Q: The target is the Dam-replacing domain protein from Hyphomicrobiales, possibly just one domain of it: MEIKLVNAEGWLKDVYHCLLRIGKNEFSLSDVYGFEAELSKKYPNNNHVREKIRQQLQRLRDIGQIEFLGGGTYCLK

The starting design is an 89-residue minibinder: SLRRLRLIFRLMRQLYQLINQLRQQAQGNQQAQQQIEKVAKAVSQLLDAVSKGEKQQQIDKKANKVAKEAGKAADELYKQIQATVDELL

Predicted complex (target, then binder):
């Protein structure tokens, strides 16, 4: 199994990129889950892609890139 | 570093703001919509190159591709304006 050292930052960048591709300032968790198949293909060894997406959303909030509006709703900052 | 990551995210946001503006202008224009999706593909390739730390020459090449595809999209949008002007004249 080949694991790139940049995968942790790669996930963060890829999820943020997905958020921008939604094309809305406010979006739902369901909107983000629409990228699950694409992300699974890019990261085939991760069997918990939805959990990983949620983790990256928390990281993006923590660094100020998004805000949690509650109830599974988010916005770009 | 966090500063570099924030700069990359700012670049991503700026490029997708441009793409979304183009998409709004292309409503009802299938040819422009097709060109704008080529812009989006070129933008994704540029962003991948920047994120990977590719050499400046490769980044410049991909940035030029974005500009080229954006120019084609603008040409499609301009054709609608020109056709209307031609009908007035």
């Amino acid at each position: 199994m080949e694991i790139k050292l940049v995968n942790a930052e790669g996930w963060l960048k890829d999820v943020y990129h997905c958020l921008l591709r939604i094309g809305k300032n406010e979006f739902s968790l369901s909107d983000v889950y629409g990228f699950e198949a694409e992300l699974s293909k890019k990261y085939p060894n991760n069997n918990h892609v939805r959990e990983k997406i949620r983790q990256q959303l928390q990281r993006l909030r923590d660094i100020g890139q998004i805000e949690f509006l509650g109830g599974g709703t988010y916005c770009l900052k | 570093s966090l500063r570099r990551l924030r700069l990359i995210f700012r670049l991503m946001r700026q490029l997708y703001q441009l793409i979304n503006q183009l998409r709004q202008q292309a409503q009802g224009n299938q040819q422009a919509q097709q060109q704008i999706e080529k812009v989006a593909k070129a933008v994704s390739q540029l962003l991948d190159a920047v994120s990977k730390g590719e050499k400046q020459q490769q980044i410049d090449k991909k940035a030029n591709k974005v500009a080229k595809e954006a120019g084609k999209a603008a040409d499609e949008l301009y054709k609608q304006i020109q056709a209307t002007v031609d009908e007035l004249l």

How does it sit on the target?

A: On binder helix 1, Phe9 nestles among the target's Leu12, Lys13, Tyr16, Leu60, Ile63 and Gln65, and Met12 meets target Tyr16. The binder's own Tyr16 hydrogen-bonds to target His17 and lies against His17, Leu20 and Arg21. Binder Arg6 and Arg13 hydrogen-bond to the target backbone at Ile63 and Lys77, respectively, while helix 2 contributes Leu47 and Ser51. All structures and binding outcomes here are computed and would need confirming by experiment.

Q: Before I order L5P/Y16F/S51L, does it hurt binding?

A: Yes, predicted binding suffers badly, with no reliable placement. In the starting design, binder Leu5 and Ser51 touch target Lys13. Proline may disrupt helix 1, and phenylalanine lacks tyrosine's hydrogen-bonding hydroxyl, but no substitution is isolated.

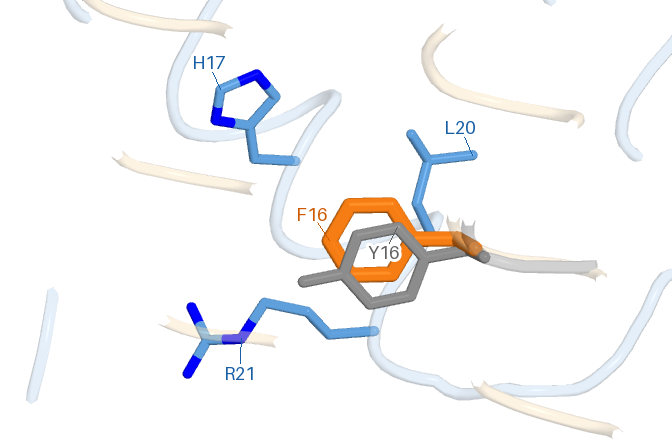
Y16F beside target His17, Leu20 and Arg21, with the old side chain gray, the new orange and target residues blue. These views use one predicted model apiece and draw its polar contacts as dashes; the text goes by what most predictions agree on, which may be fewer bonds.

Q: Is S44A/V50I/S51D a stronger or weaker binder than the baseline?

A: Stronger, by prediction, and it becomes the baseline. On helix 2, Asp51 turns a simple contact with target Lys13 into a salt bridge, and binder Met12 gains target His17. Position 44 still grazes His17, and 50 has no lasting contact. The charge pair may help, but credit belongs to the set.

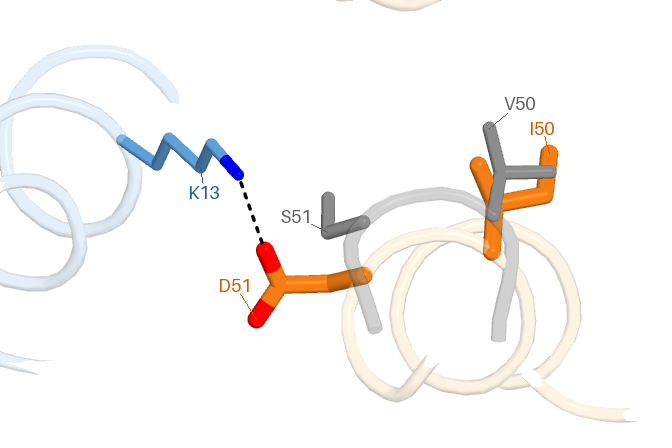
S51D and V50I, with target Lys13.

Q: Does K62N improve or worsen binding?

A: Neither; it is predicted to be neutral, so the baseline stays. This helix 3 position has no steady target partner with either residue.

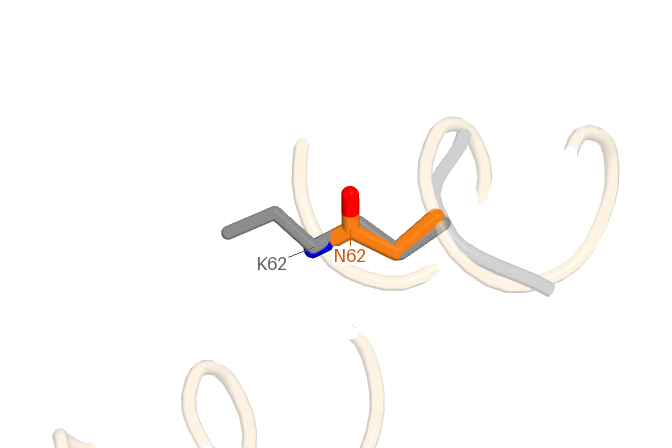
K62N, with no target residue nearby.

Q: Would L5V/F9I/Y16I hurt binding if I ordered it?

A: Yes, severely in the prediction, leaving no dependable binding mode. Binder Leu5, Phe9 and Tyr16 all face the target. Their beta-branched replacements suit helices less well and probably cannot fill the same space.

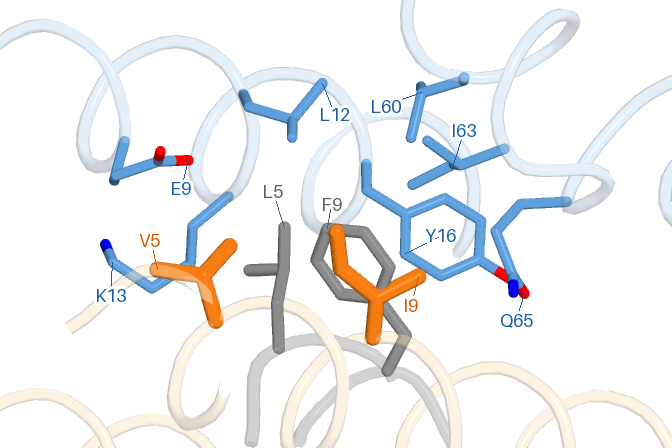
F9I and L5V, with target residues including Leu12, Lys13 and Ile63.

Q: Is M12F/R13Q/Y16R stronger or weaker than the baseline?

A: Far weaker, as modelled, with no convincing complex. In the baseline, binder Met12 touches target Tyr16, His17 and Leu20, and binder Arg13 rests on target Leu20 and Leu76. Replacing both along with the binder's tyrosine probably disrupts that patch.

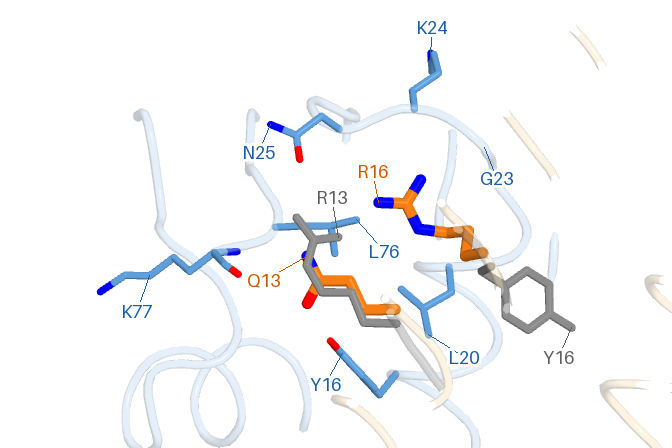
Y16R and R13Q overlaid on the earlier pose, near target Tyr16, Leu20 and Leu76.

Q: Can you tell me whether Y16R alone improves or worsens binding?

A: It greatly worsens predicted binding, and alone is enough to lose a reliable placement. Arginine removes the ring lying against target His17 and Leu20, and its charge may repel target Arg21.

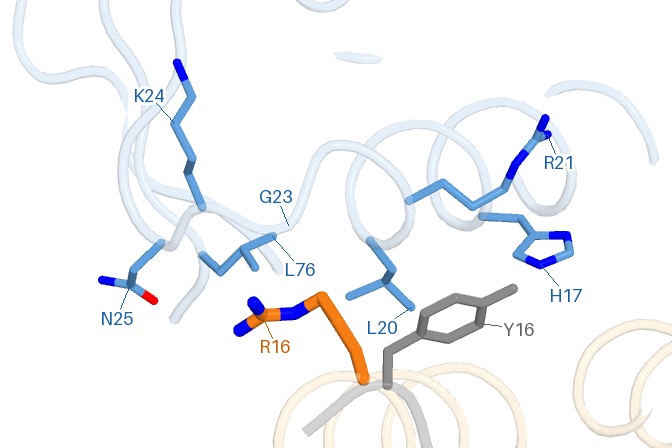
Y16R overlaid on the earlier pose, near target His17, Leu20 and Arg21.

Q: Before F9L goes on the order sheet, does it hurt binding?

A: No, it is computed as essentially neutral, and is not kept. Leucine retains target Lys13, Tyr16 and Gln65 but loses Leu12, Leu60 and Ile63. Binder Leu5 picks up target Leu12, which may compensate.

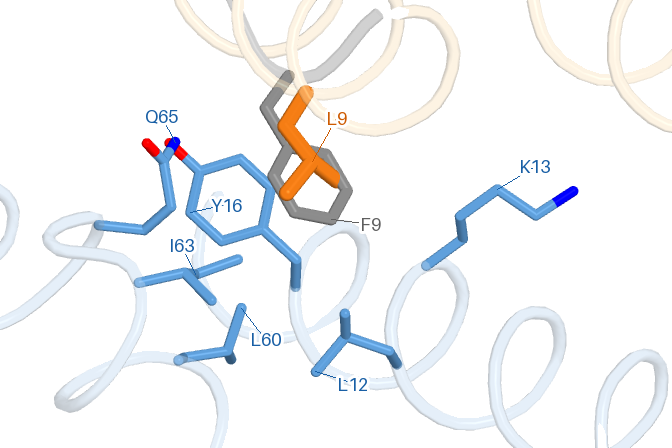
F9L among target Leu12, Lys13, Tyr16, Leu60, Ile63 and Gln65.

Q: Is the N20E variant stronger or weaker?

A: Weaker, by prediction. Either residue at this helix 1 position only brushes target Gly23, so the contacts do not explain the loss.

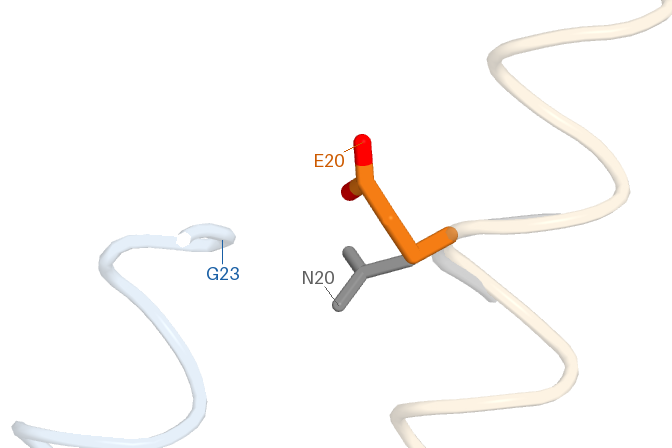
N20E beside target Gly23.

Q: Can you tell me whether R13E improves or worsens binding?

A: It worsens binding, as modelled. Glutamate trades arginine's contacts with target Leu20 and Leu76 for hydrogen bonds to target Tyr16 and Gln65. Meanwhile, binder Phe9 loses target Ile63, and binder Met12 loses target Tyr16. The new bonds apparently cannot repay the lost packing.

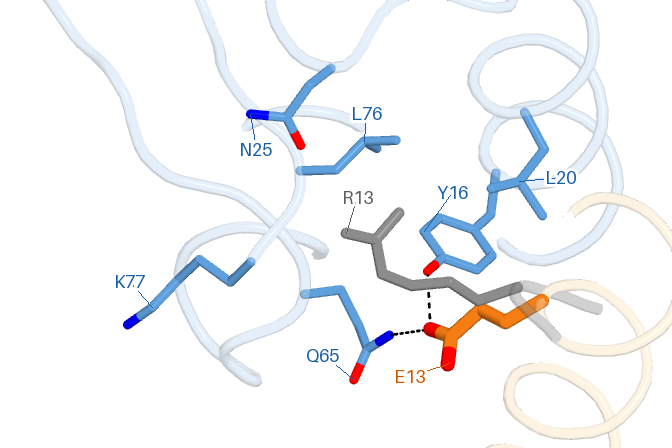
R13E with target Tyr16, Leu20, Gln65 and Leu76.

Q: Before I order F9W/M12F/Y16M, does binding suffer?

A: Yes, predicted binding drops sharply, and no trustworthy arrangement emerges. Larger rings at binder positions 9 and 12 may crowd target Tyr16, while methionine cannot reproduce the binder tyrosine's hydrogen bond to target His17.

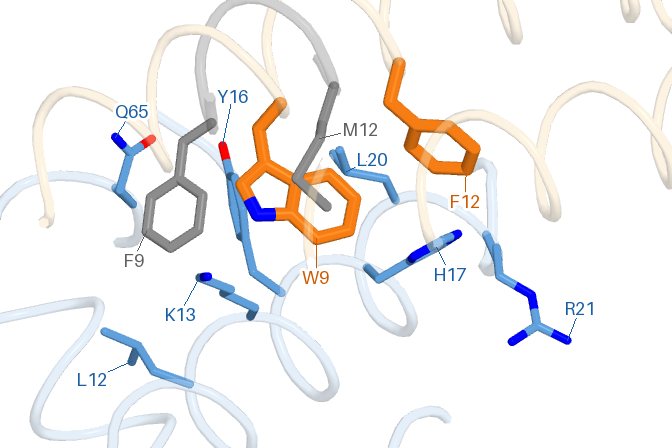
F9W and M12F near target Lys13, Tyr16, His17 and Leu20.

Q: Is I8P stronger or weaker than the baseline?

A: Weaker, in the prediction. Binder Ile8 only skims target Lys13, but with proline both that contact and binder Leu5's contact with Lys13 disappear. Binder Met12 reaches that lysine instead, and binder Asp51 nears the like-charged target Asp14. Proline plausibly distorts helix 1.

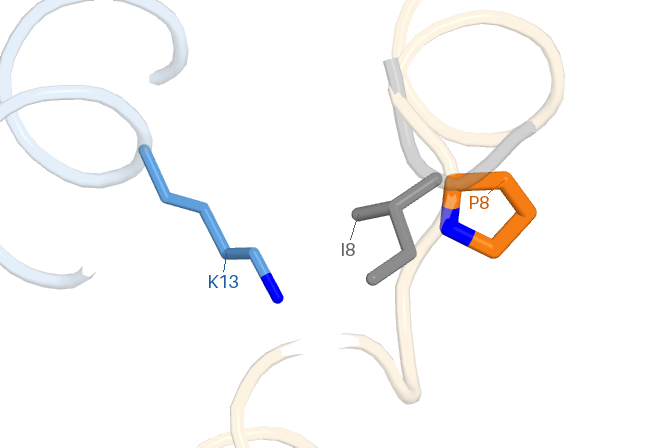
I8P beside target Lys13.

Q: Does L5D/R6L/Y16L improve or worsen binding?

A: It worsens computed binding greatly, with no credible docking. It replaces the binder residues that lean on target Lys13 and hydrogen-bond to target Ile63 and His17. Leucine side chains cannot make such bonds, though the blame cannot be apportioned.

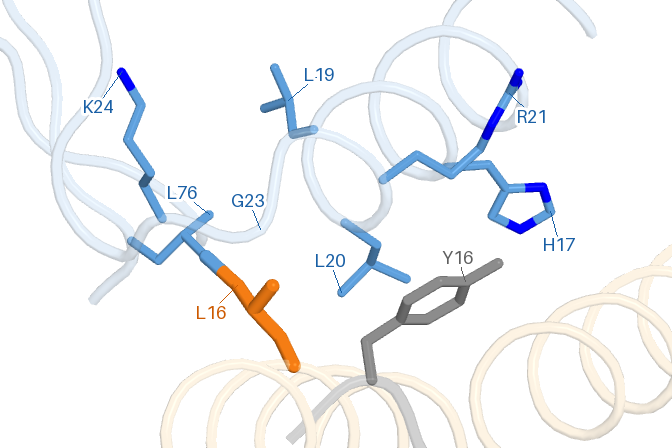
Y16L near target His17, Leu20 and Arg21.

Q: Would ordering Y16Q cost me binding?

A: Yes, predicted binding suffers. Glutamine still hydrogen-bonds to target His17 and touches Leu20 and Arg21, but no longer lies snugly against the histidine. Binder Leu47 loses His17 too, and binder Met12 loses target Leu20. Despite new contacts elsewhere, the hydrogen bond seems insufficient without the ring.

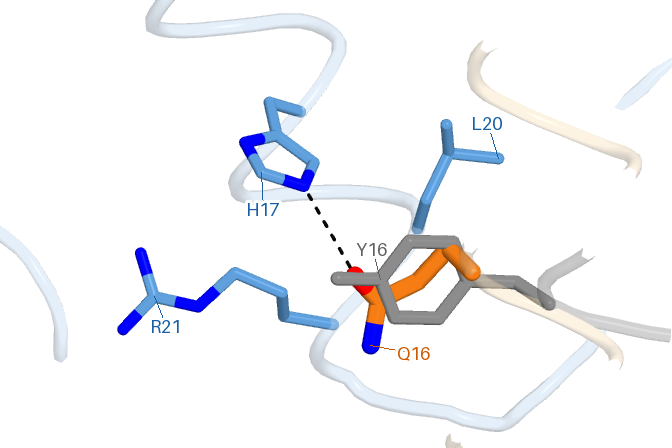
Y16Q with target His17, Leu20 and Arg21.

Q: Is E76P a stronger or weaker binder?

A: Stronger, as computed, and it joins the baseline. Neither residue at this helix 4 position holds a target contact. Elsewhere, binder Leu2 gains target Ile63, and binder Asp48 forms a salt bridge with target Lys42 while nearing the like-charged Asp14. The effect is presumably indirect, perhaps a shift in the helices.

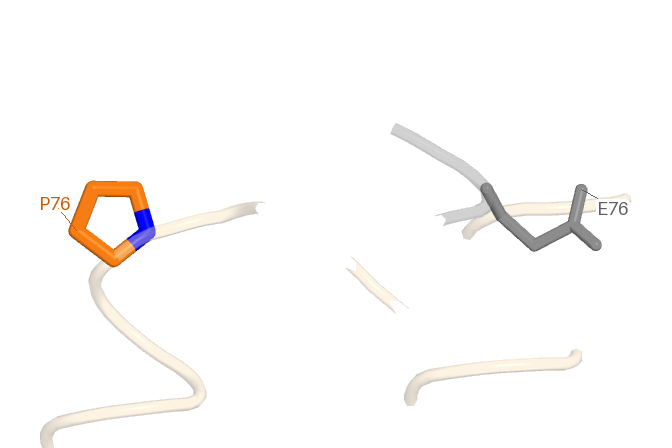
E76P, with the old binder overlaid on the new pose and no target residue nearby.

Q: Can you tell me whether K68D improves or worsens binding?

A: Neither; it looks neutral in the prediction and is not kept. On helix 3, neither lysine nor aspartate engages the target, which probably explains why reversing the charge matters little.

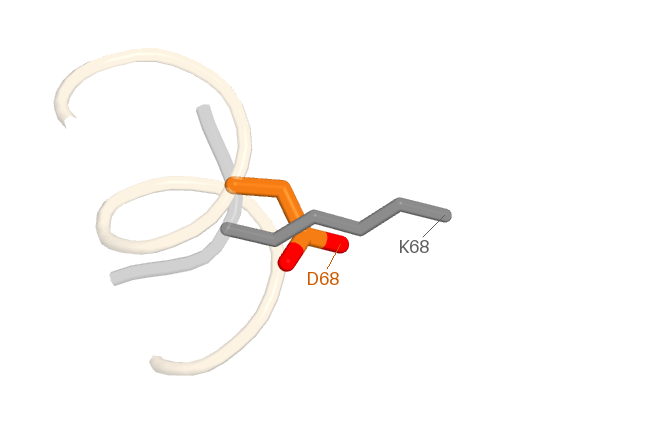
K68D, with no target residue nearby.

Q: Before I order L2V/D51S, does it hurt binding?

A: No, it is predicted to help, and becomes the baseline. Binder Val2 keeps leucine's contact with target Ile63. Going into this variant, Asp51 touches target Gly10 and Lys13 without its earlier salt bridge, and sits near target Asp14. Serine keeps Lys13 and hydrogen-bonds to target Asp14 and Lys42. Relieved repulsion is a plausible cause, though valine may contribute.

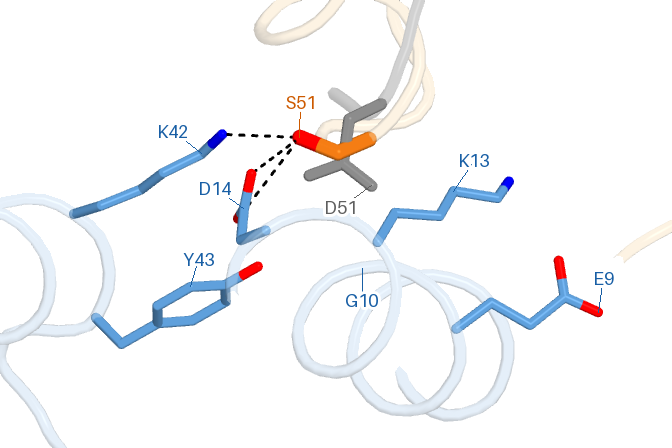
D51S with target Gly10, Lys13, Asp14 and Lys42.

Q: Is V2L/F9M/M12L stronger or weaker than that baseline?

A: Weaker, by prediction. Binder position 2 keeps target Ile63, but Met9 loses target Lys13, and the binder's new Leu12 keeps target Tyr16 while giving up His17 and Leu20. Binder Ser51 also loses Lys13, though Ile8 gains it. Sparser central packing may be responsible.

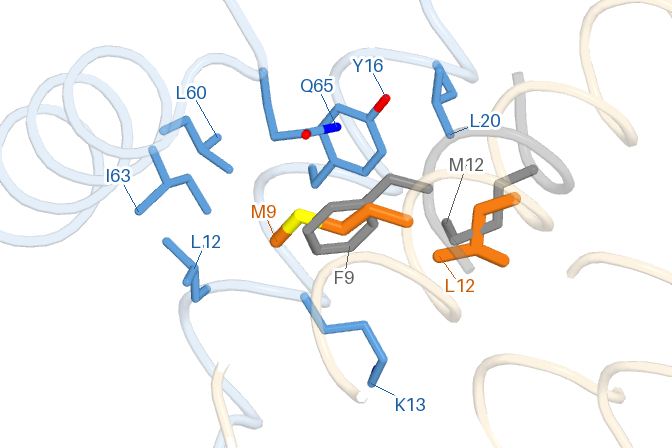
F9M and M12L near target Lys13, Tyr16, Leu20 and Ile63.

Q: Does R13P/L47I improve or worsen binding?

A: It worsens modelled binding drastically, leaving no reliable fit. In the baseline, binder Arg13 lies along target Leu20 and Leu76 and hydrogen-bonds to Asn25 and the Lys77 backbone, while binder Leu47 touches target His17. Proline probably forfeits arginine's contacts and bends helix 1, but isoleucine may share the blame.

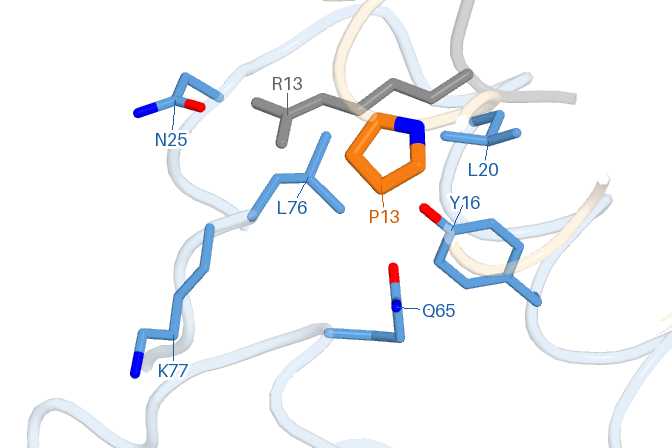
R13P with target Leu20, Asn25, Leu76 and Lys77.

Q: Which design comes out best overall?

A: The one carrying L2V/S44A/V50I/E76P, with position 51 back to serine, is predicted to be far better than the start, with a confidently modelled interface: SVRRLRLIFRLMRQLYQLINQLRQQAQGNQQAQQQIEKVAKAVAQLLDAISKGEKQQQIDKKANKVAKEAGKAADPLYKQIQATVDELL

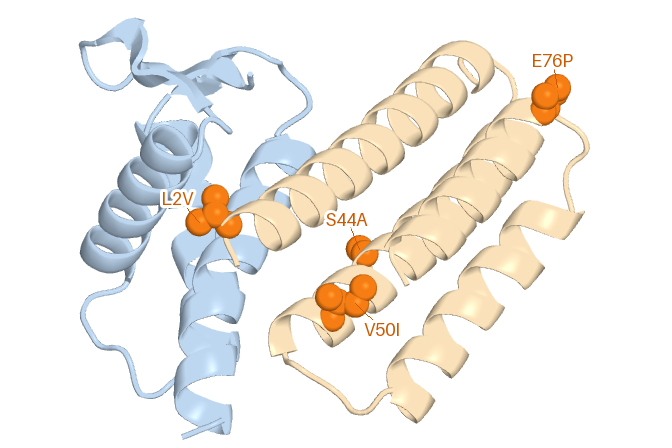
The final complex, with the target pale blue, the binder pale orange and side chains that differ from the start as orange spheres.

Q: What does this target want from a binder?

A: The predictions favor an intact helix 1, with binder positions 9, 12, 13 and 16 carrying the interface. Tyrosine is preferred at 16, offering both a ring and a hydrogen bond to target His17; every variant replacing it fares worse. Position 9 suits a hydrophobic residue, phenylalanine or leucine. Arginine at 13 combines packing with hydrogen bonding, and methionine at 12 spans target Tyr16, His17 and Leu20, although it is never varied alone.

Around that core, they favor hydrophobic binder residues at 2, 5 and 47, arginine at 6 and, in the final setting, a small neutral hydrogen-bonding residue at 51 beside target Asp14. They disfavor glutamate at 13 or 20, replacing several central contacts together, and proline in helix 1, even though proline at 76, away from the interface, is predicted to help.